The target was the copper chaperone PCu(A)C from Alphaproteobacteria, or possibly one domain of it: MLSATTISTNVSAHSYKVGEIAVGHIWAPPPTEDADGLPIYGAILNNGNEAARLRAASVSVANDVKFRRIDGDIVSWPADIVFLPNKPLALAPWREHIWIAGLRRPISEGDTFELSLDFGPSGQLTVTVIVEPNEGH

The starting binder was a nanobody, numbered here sequentially along its chain: QVQLQESGGGLVQAGGSLRLSCAASGTIVSTYDSGWYRQAPGKEREFVATIFIDGYTMYADSVKGRFTISRDNAKNTVYLQMNSLKPEDTAVYYCAVREDDPYSEDYWGQGTQVTVSS

A model of the two together, with the target as the first chain:
Amino acid sequence: MLSATTISTNVSAHSYKVGEIAVGHIWAPPPTEDADGLPIYGAILNNGNEAARLRAASVSVANDVKFRRIDGDIVSWPADIVFLPNKPLALAPWREHIWIAGLRRPISEGDTFELSLDFGPSGQLTVTVIVEPNEGH
Amino acid sequence: QVQLQESGGGLVQAGGSLRLSCAASGTIVSTYDSGWYRQAPGKEREFVATIFIDGYTMYADSVKGRFTISRDNAKNTVYLQMNSLKPEDTAVYYCAVREDDPYSEDYWGQGTQVTVSS
């Protein structure tokens, strides 16, 4: 029996919540041939009254997960990403985002994989990453 | 130096609609994340909606499904369409443009009053 699935076509259809943290639109561009890793982007909103920290993340498709910060030409690797109350933050190519390295399998446009996010006291959350081109972003 | 000017506020009956506009100087709307915040008397300013540089949007739970943020980069303007208004939506609404750094000060407009009567 085919399930009649109503799929929302708006961008916010893939949204998640844990405690007071809203997470949405988690995606990654297809890897390039010479890339040593894959960035993961998205949007996060802390609806709480105190700062929240994304302190760890994990995936099964890669050997390592880090946080990367781009500040012009400067690349750094912070231990966490801070989300201030009521200040939405894009994980984006020009700022903080998640970085995975040592892909265990080929990743192509249209693929999906799970990403686990650890916000410490604010909770833990598993989201689906969609591999899609930059053009839609 | 960024200049933001809100308009479109006013008095409306519950269940009604309003559209707020935020005109910005230069190419600010295409360069920075933009958003709407509100402050009711005796309350702290709270987040309402944001539109990121890439066009993705997020909303406070209290307005999701009723409010829609949008932008027109050619006019350097951000909009907030507010439908199904409730008395608890009564507040001064502020347009904000956010710096890249999460600890940097945002740029704010002067605000526009929205009053929703029961």

The site lay on the target's strands and adjoining loops. The nanobody's CDR2 covered target Ala43 and Pro88 to Ala90, its framework met Leu45 and Asn86, and CDR3 reached Lys87 and Arg95. Structures and binding effects alike were computed, not measured. Each round made substitutions in the incumbent, the best nanobody so far, and the contact partners named below all belong to the target.

Round one combined Thr50Ser, Tyr59Asp and Asp106Asn. Thr50 had rested on target Pro88, Tyr59 had grazed Leu45, and Asp106 had formed a salt bridge with Lys87. Together they brought a steep decline in predicted binding. No reliable pose emerged, though neutralizing Lys87's partner may have contributed.

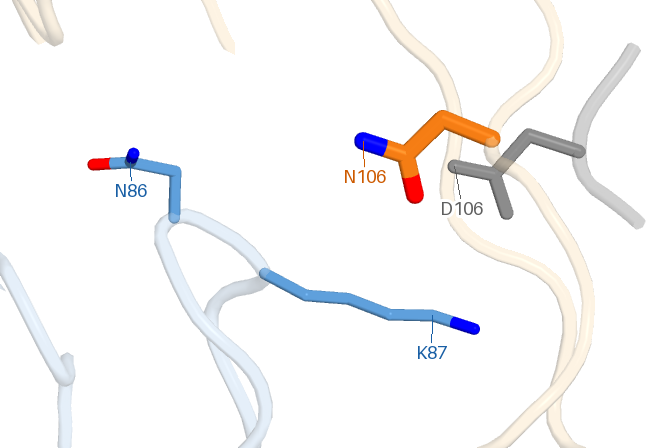
Asp106Asn near target Asn86 and Lys87, with the old side chain gray, the new one orange and target residues blue. Here and below, any dashes link polar atoms that lie close in one sampled model; the text follows the consensus of the predictions, so the two can differ.

Round two paired Asp54Gln, at a CDR2 residue lying against target His137, with Tyr59Arg, at the edge of Leu45. What the pair did was reduce predicted binding. The placement was too uncertain to say why.

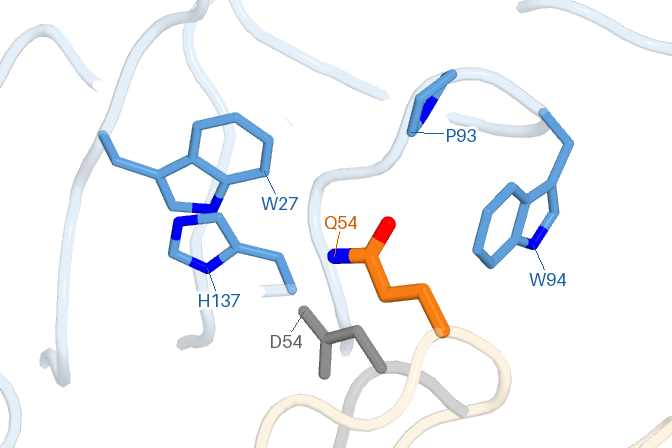
Asp54Gln with target Trp27, Pro93, Trp94 and His137.

Round three returned to the light Leu45 contact and the Lys87 salt bridge with Tyr59Phe and Asp106Leu. Predicted binding afterward was weaker. The pose was unresolved, but leucine cannot pair with a lysine's charge, a plausible cost.

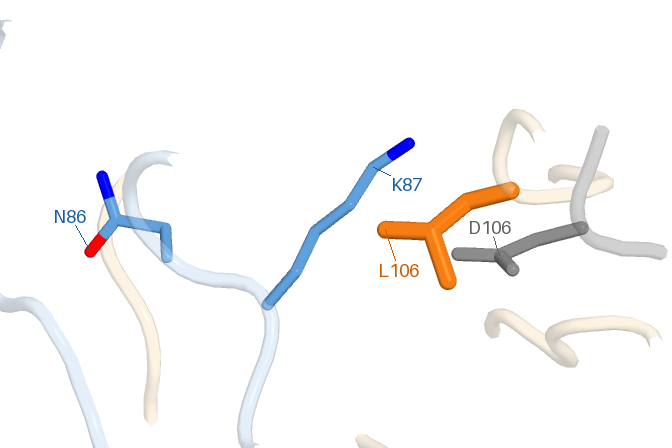
Asp106Leu beside target Asn86 and Lys87.

Round four tried Tyr56Arg and Tyr103Pro. Tyr56 had covered target Val11, Gly24, His25 and Ala43 and hydrogen-bonded to the His25 backbone, while Tyr103 had touched Val82. Modeling suggested that the binder lost affinity. It gave no dependable pose, leaving the loss of two aromatic surfaces as a tentative explanation.

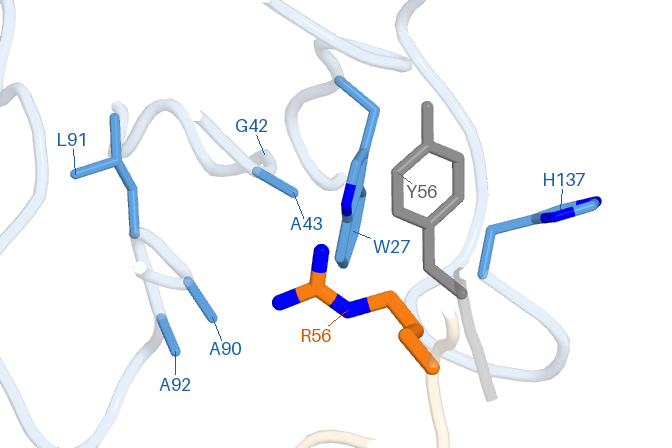
Tyr56Arg among target Trp27, Ala43, Ala90 and His137.

Round five made Ile53His, Tyr56Lys and Tyr59His, whose original side chains met target Trp94, the patch around His25, and Leu45, respectively. For this variant, the modeled interface bound far worse. Again no pose was trustworthy, though a flexible, charged lysine seemed a poor stand-in for a flat ring.

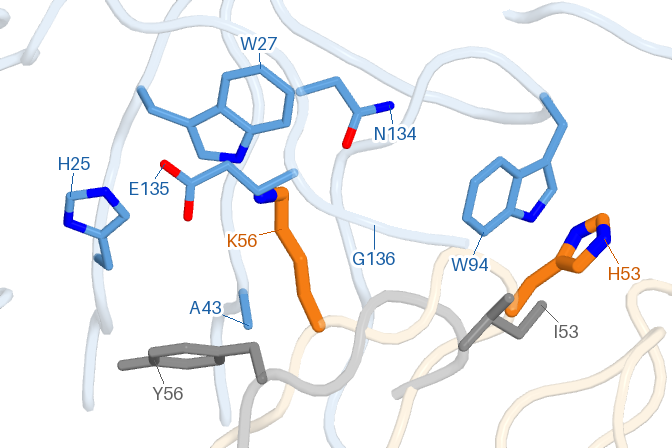
Tyr56Lys and Ile53His near target His25, Trp27, Ala43 and Trp94.

Round six brought Asp33Thr, Ile53Pro and Arg98Trp. Asp33 in CDR1 had no stable partner, and Ile53 touched target Trp94. Arg98 lay against Lys87 and bonded to the Pro88 backbone, close to the like charge of Arg95. The result was an improvement in predicted binding, and this became the incumbent.

In a shifted pose, Thr33 reached Pro88, Pro53 met Ala90 and Trp94, and Trp98 lay over Lys87 and Pro88 while hydrogen-bonding to the Asn86 backbone. Added packing and relief of charge repulsion probably helped, but no substitution could be credited alone.

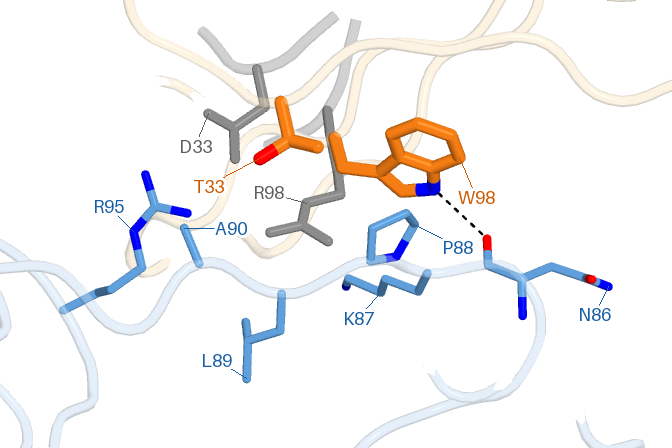
Arg98Trp and Asp33Thr along target Asn86 to Ala90 and Arg95.

Round seven tested Phe52Met, Pro53Leu and Asp100Glu. Phe52 had sat on target Ala43, Pro88, Leu89 and Ala90, Pro53 on Ala90 and Trp94, and Asp100 had held Arg95 by a salt bridge and a backbone hydrogen bond. These changes sharply reduced predicted binding. Without a credible pose, I could only suspect that the longer or more flexible side chains fitted badly.

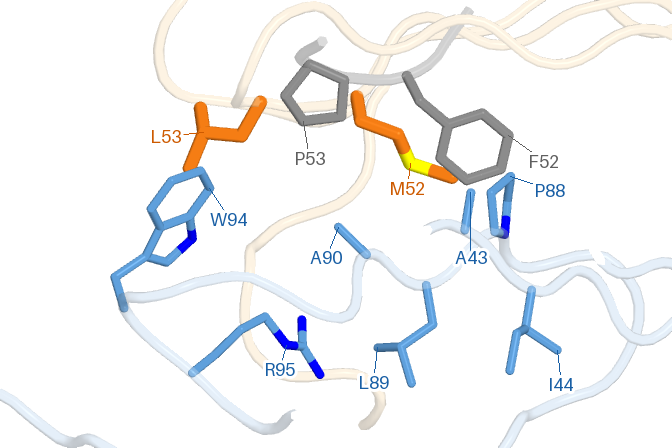
Phe52Met and Pro53Leu near target Ala43, Pro88 to Ala90 and Trp94.

Round eight comprised Thr33Tyr, Tyr56Asp and Asp100Leu. Thr33 had touched target Pro88, Tyr56 had covered Gly24, His25 and Ala43 while now bonding to the His14 backbone, and Asp100 had paired with Arg95. Binding was predicted to be much weaker. The pose was uncertain, but the substitutions removed both a packing ring and a charge partner.

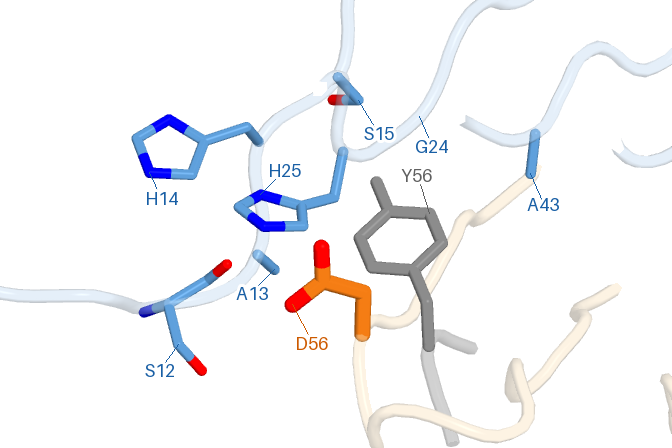
Tyr56Asp near target His14, Gly24, His25 and Ala43.

Round nine introduced Asp54Leu, Asp100Tyr and Ser104Tyr, replacing residues that touched target His137, paired with Arg95 and skimmed Lys87, respectively. Modeling indicated a loss of affinity. Leu54 added Trp27 and Trp94, and both tyrosines hydrogen-bonded to the target backbone. However, the pose moved, position 100 lost its salt bridge and binder Met58 left Leu45, which perhaps outweighed the gains.

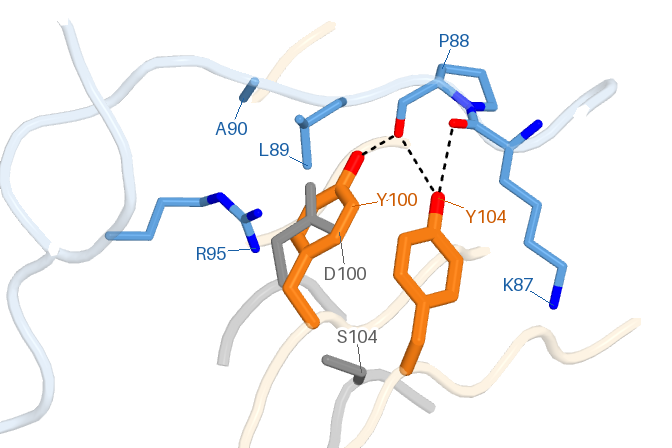
Asp100Tyr and Ser104Tyr with target Lys87 to Ala90 and Arg95.

Round ten put leucines at the neighboring CDR2 positions that covered target Ala43, Pro88 to Ala90 and Trp94, through Phe52Leu and Pro53Leu. This variant's interface was computed to bind far worse. Leu52 kept only Ala43 and Ala90, and Leu53 only Trp94, suggesting that hydrophobicity without the right shape was insufficient.

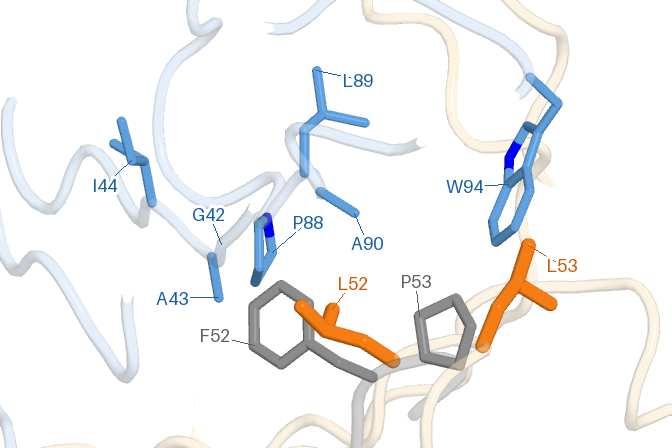
Phe52Leu and Pro53Leu facing target Ala43, Pro88 to Ala90 and Trp94.

Round eleven made Asp54Asn and Pro102Ser, at residues resting on target His137 and Asp71, respectively. A decline in predicted binding followed. Asn54 kept His137, whereas Ser102 left Asp71 and only brushed Lys87. Losing proline's packing and rigidity, or the aspartate's charge, could have been responsible.

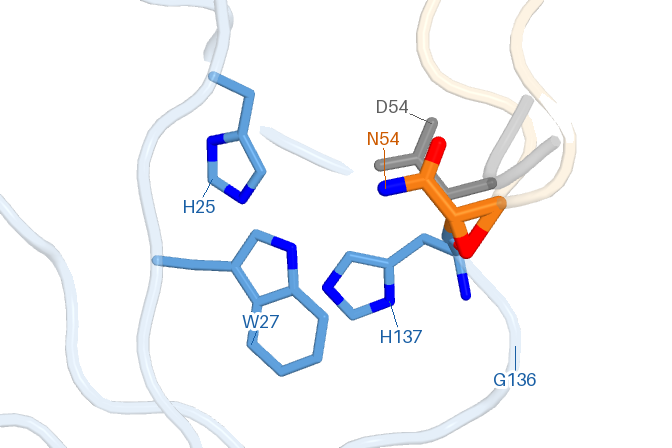
Asp54Asn beside target His25, Trp27, Gly136 and His137.

Round twelve combined Phe52Leu, Asp54Pro and Tyr56Asn, altering the contacts with target Pro88 to Ala90, His137 and the His25 patch. The effect was to cut predicted binding severely. Leu52 again missed Pro88 and Leu89, Pro54 moved to Trp27 and Trp94, and Asn56 made only glancing contacts. Removing both rings probably undermined CDR2, and the shifted pose also broke binder Asp100's salt bridge.

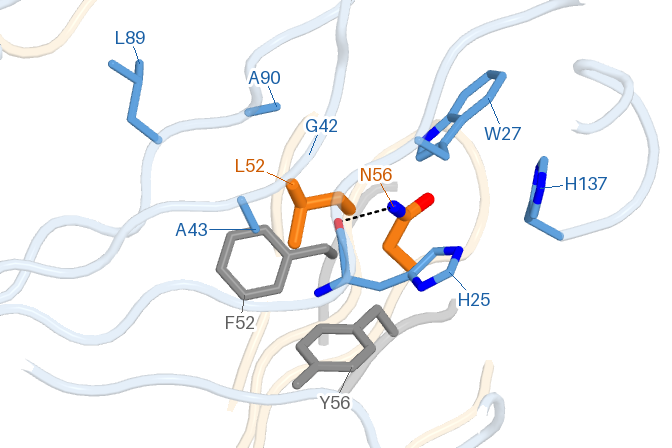
Tyr56Asn and Phe52Leu near target His25, Trp27, Ala43, Leu89 and Ala90.

Round thirteen paired Phe52Trp, on the target's Ala43 and Pro88 to Ala90 patch, with Asp106Asn, at the Lys87 salt bridge. Predicted binding came out weaker. Trp52 retained all four partners in a shifted pose, but Asn106 merely grazed Asn86. The lost salt bridge was a likely cost, although the larger ring could not be cleared.

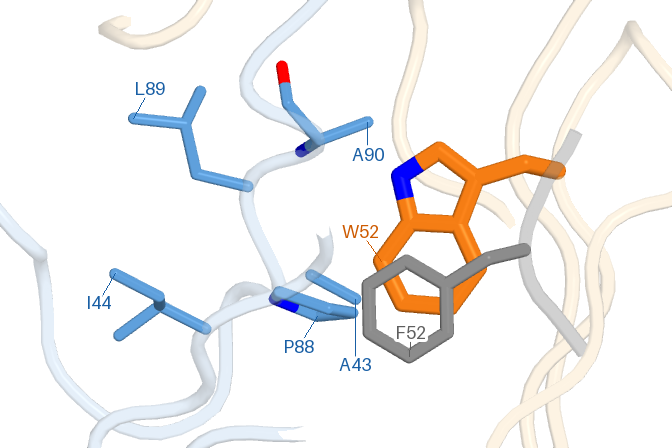
Phe52Trp over target Ala43, Ile44 and Pro88 to Ala90.

Round fourteen tried Thr33Asn and Asp100Asn, where threonine had touched target Pro88 and aspartate had paired with Arg95. Modeling suggested that the binder gained affinity, and this became the incumbent.

Asn33 only skimmed Pro88 and Leu89. Asn100 gave up the salt bridge but kept its backbone bond to Arg95 and added a hydrogen bond to the Ala90 backbone. Unlike a carboxylate, an amide can donate to a carbonyl, which may have suited this spot. The pose also adjusted, giving binder Trp98 a bond to the Pro88 backbone and Asp101 one to Lys87.

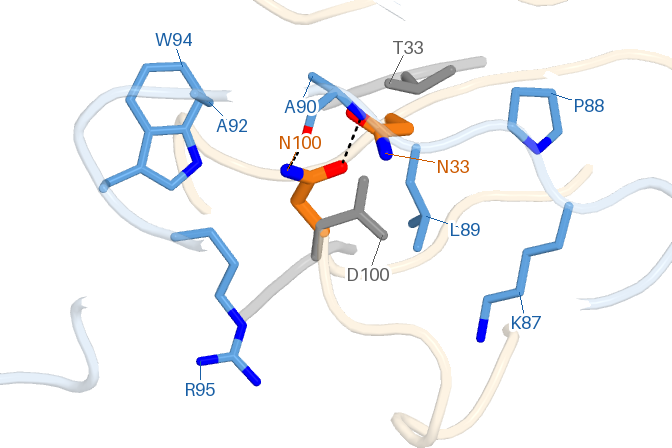
Asp100Asn and Thr33Asn near target Pro88 to Ala90 and Arg95.

Round fifteen made Asn100Gly and Asp101Phe. Asn100 had bonded to target Ala90 and Arg95, and Asp101 had formed salt bridges with Arg69 and Arg95. For this variant, the predicted interface bound worse. Gly100 made little contact, and Phe101 lay against both arginines and Asp71, apparently a poor trade for the polar interactions.

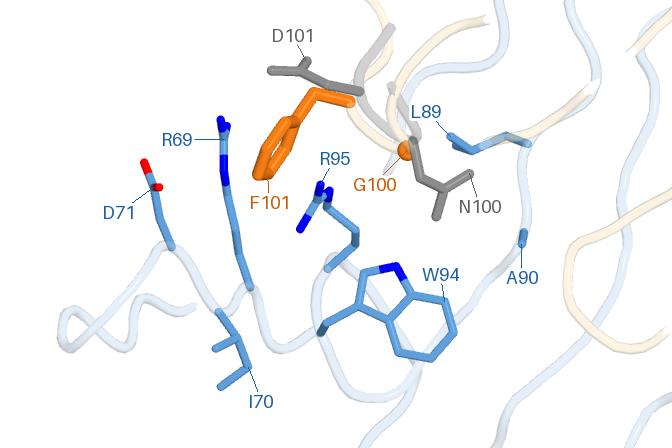
Asp101Phe and Asn100Gly near target Arg69, Asp71, Ala90 and Arg95.

Round sixteen introduced Phe52Ile, Pro102Thr and Ser104Asp. Phe52 still covered its usual patch, Pro102 lay on target Leu84 and Leu89, and both Pro102 and Ser104 bonded through their backbones to Lys87. Predicted binding declined steeply. No convincing pose remained, so disrupted packing in both loops was only a guess.

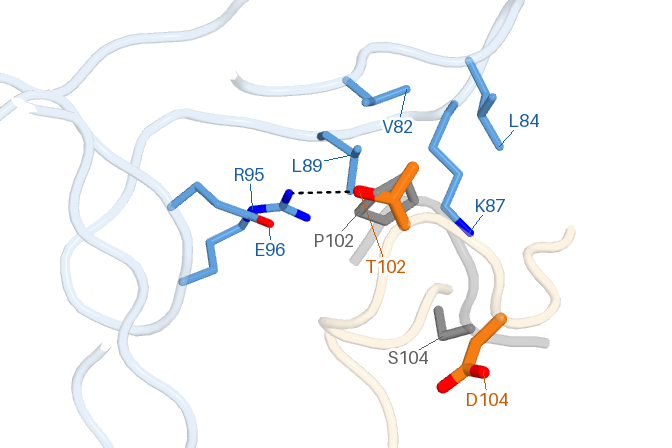
Pro102Thr and Ser104Asp near target Leu84, Lys87, Leu89 and Arg95.

Round seventeen applied Thr50Ser, Phe52Thr and Asp54Thr to the residues on target Pro88, the patch beside it, and His137. These greatly reduced predicted binding. The nanobody docked differently, with Ser50 brushing Leu89 and Trp94, Thr52 on Trp94 and Thr54 without a lasting partner. The small side chains presumably could not anchor the original arrangement.

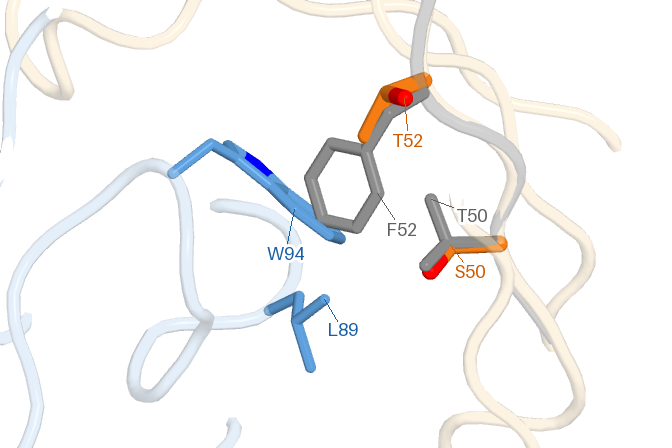
Phe52Thr and Thr50Ser near target Leu89 and Trp94, with the old binder laid onto the new pose.

Round eighteen combined Asn33His, Phe52Tyr and Tyr103Phe. Asn33 had skimmed target Pro88 and Leu89, Phe52 had covered Ala43 and Pro88 to Ala90, and Tyr103 had grazed Arg53, Val82 and Lys87. Binding was predicted to be much weaker. Yet His33 met Leu89 and Ala90, Tyr52 kept its partners and bonded to the Ile44 backbone, and Phe103 lay on Val82 and Leu84. Binder Tyr37 lost its packing on Asn86, but the contacts did not explain so large a drop.

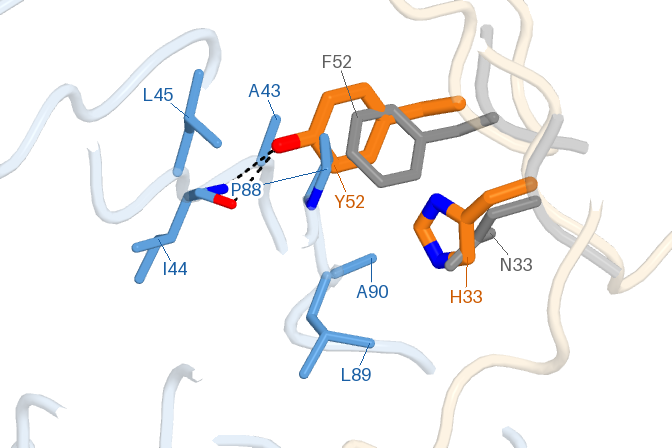
Phe52Tyr and Asn33His near target Ala43 to Leu45 and Pro88 to Ala90.

The best design was the round-fourteen incumbent, carrying Asp33Asn, Ile53Pro, Arg98Trp and Asp100Asn relative to the start. It had a confidently modeled interface and was predicted to bind far better than the starting nanobody: QVQLQESGGGLVQAGGSLRLSCAASGTIVSTYNSGWYRQAPGKEREFVATIFPDGYTMYADSVKGRFTISRDNAKNTVYLQMNSLKPEDTAVYYCAVWENDPYSEDYWGQGTQVTVSS

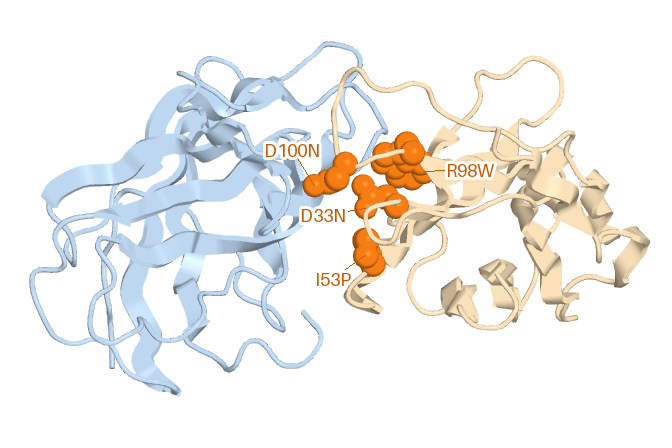
The final complex, with the target pale blue, the binder pale orange and side chains that differ from the start as orange spheres.

The predictions favored an aromatic core in CDR2, with binder Phe52 on target Ala43 and Pro88 to Ala90, and Tyr56 on Gly24, His25 and Ala43. Around it, binder Tyr37, Phe47, Thr50 and Met58 covered the surface from Leu45 to Pro88, while Pro53 met Trp94 and Asp54 met His137. In CDR3 they favored a neutral tryptophan at 98 over Lys87 and Pro88, an amide at 100 for the Ala90 backbone, proline at 102, and acids at 101 and 106 facing Arg69, Arg95 and Lys87.

They disfavored designs that replaced Phe52, even with another aromatic, put charged or small polar residues at 56, placed a ring at 33, or removed the acids at 54, 101 or 106. Because the substitutions always came in groups, these preferences remained inferences, and extra contacts alone did not ensure better predicted binding.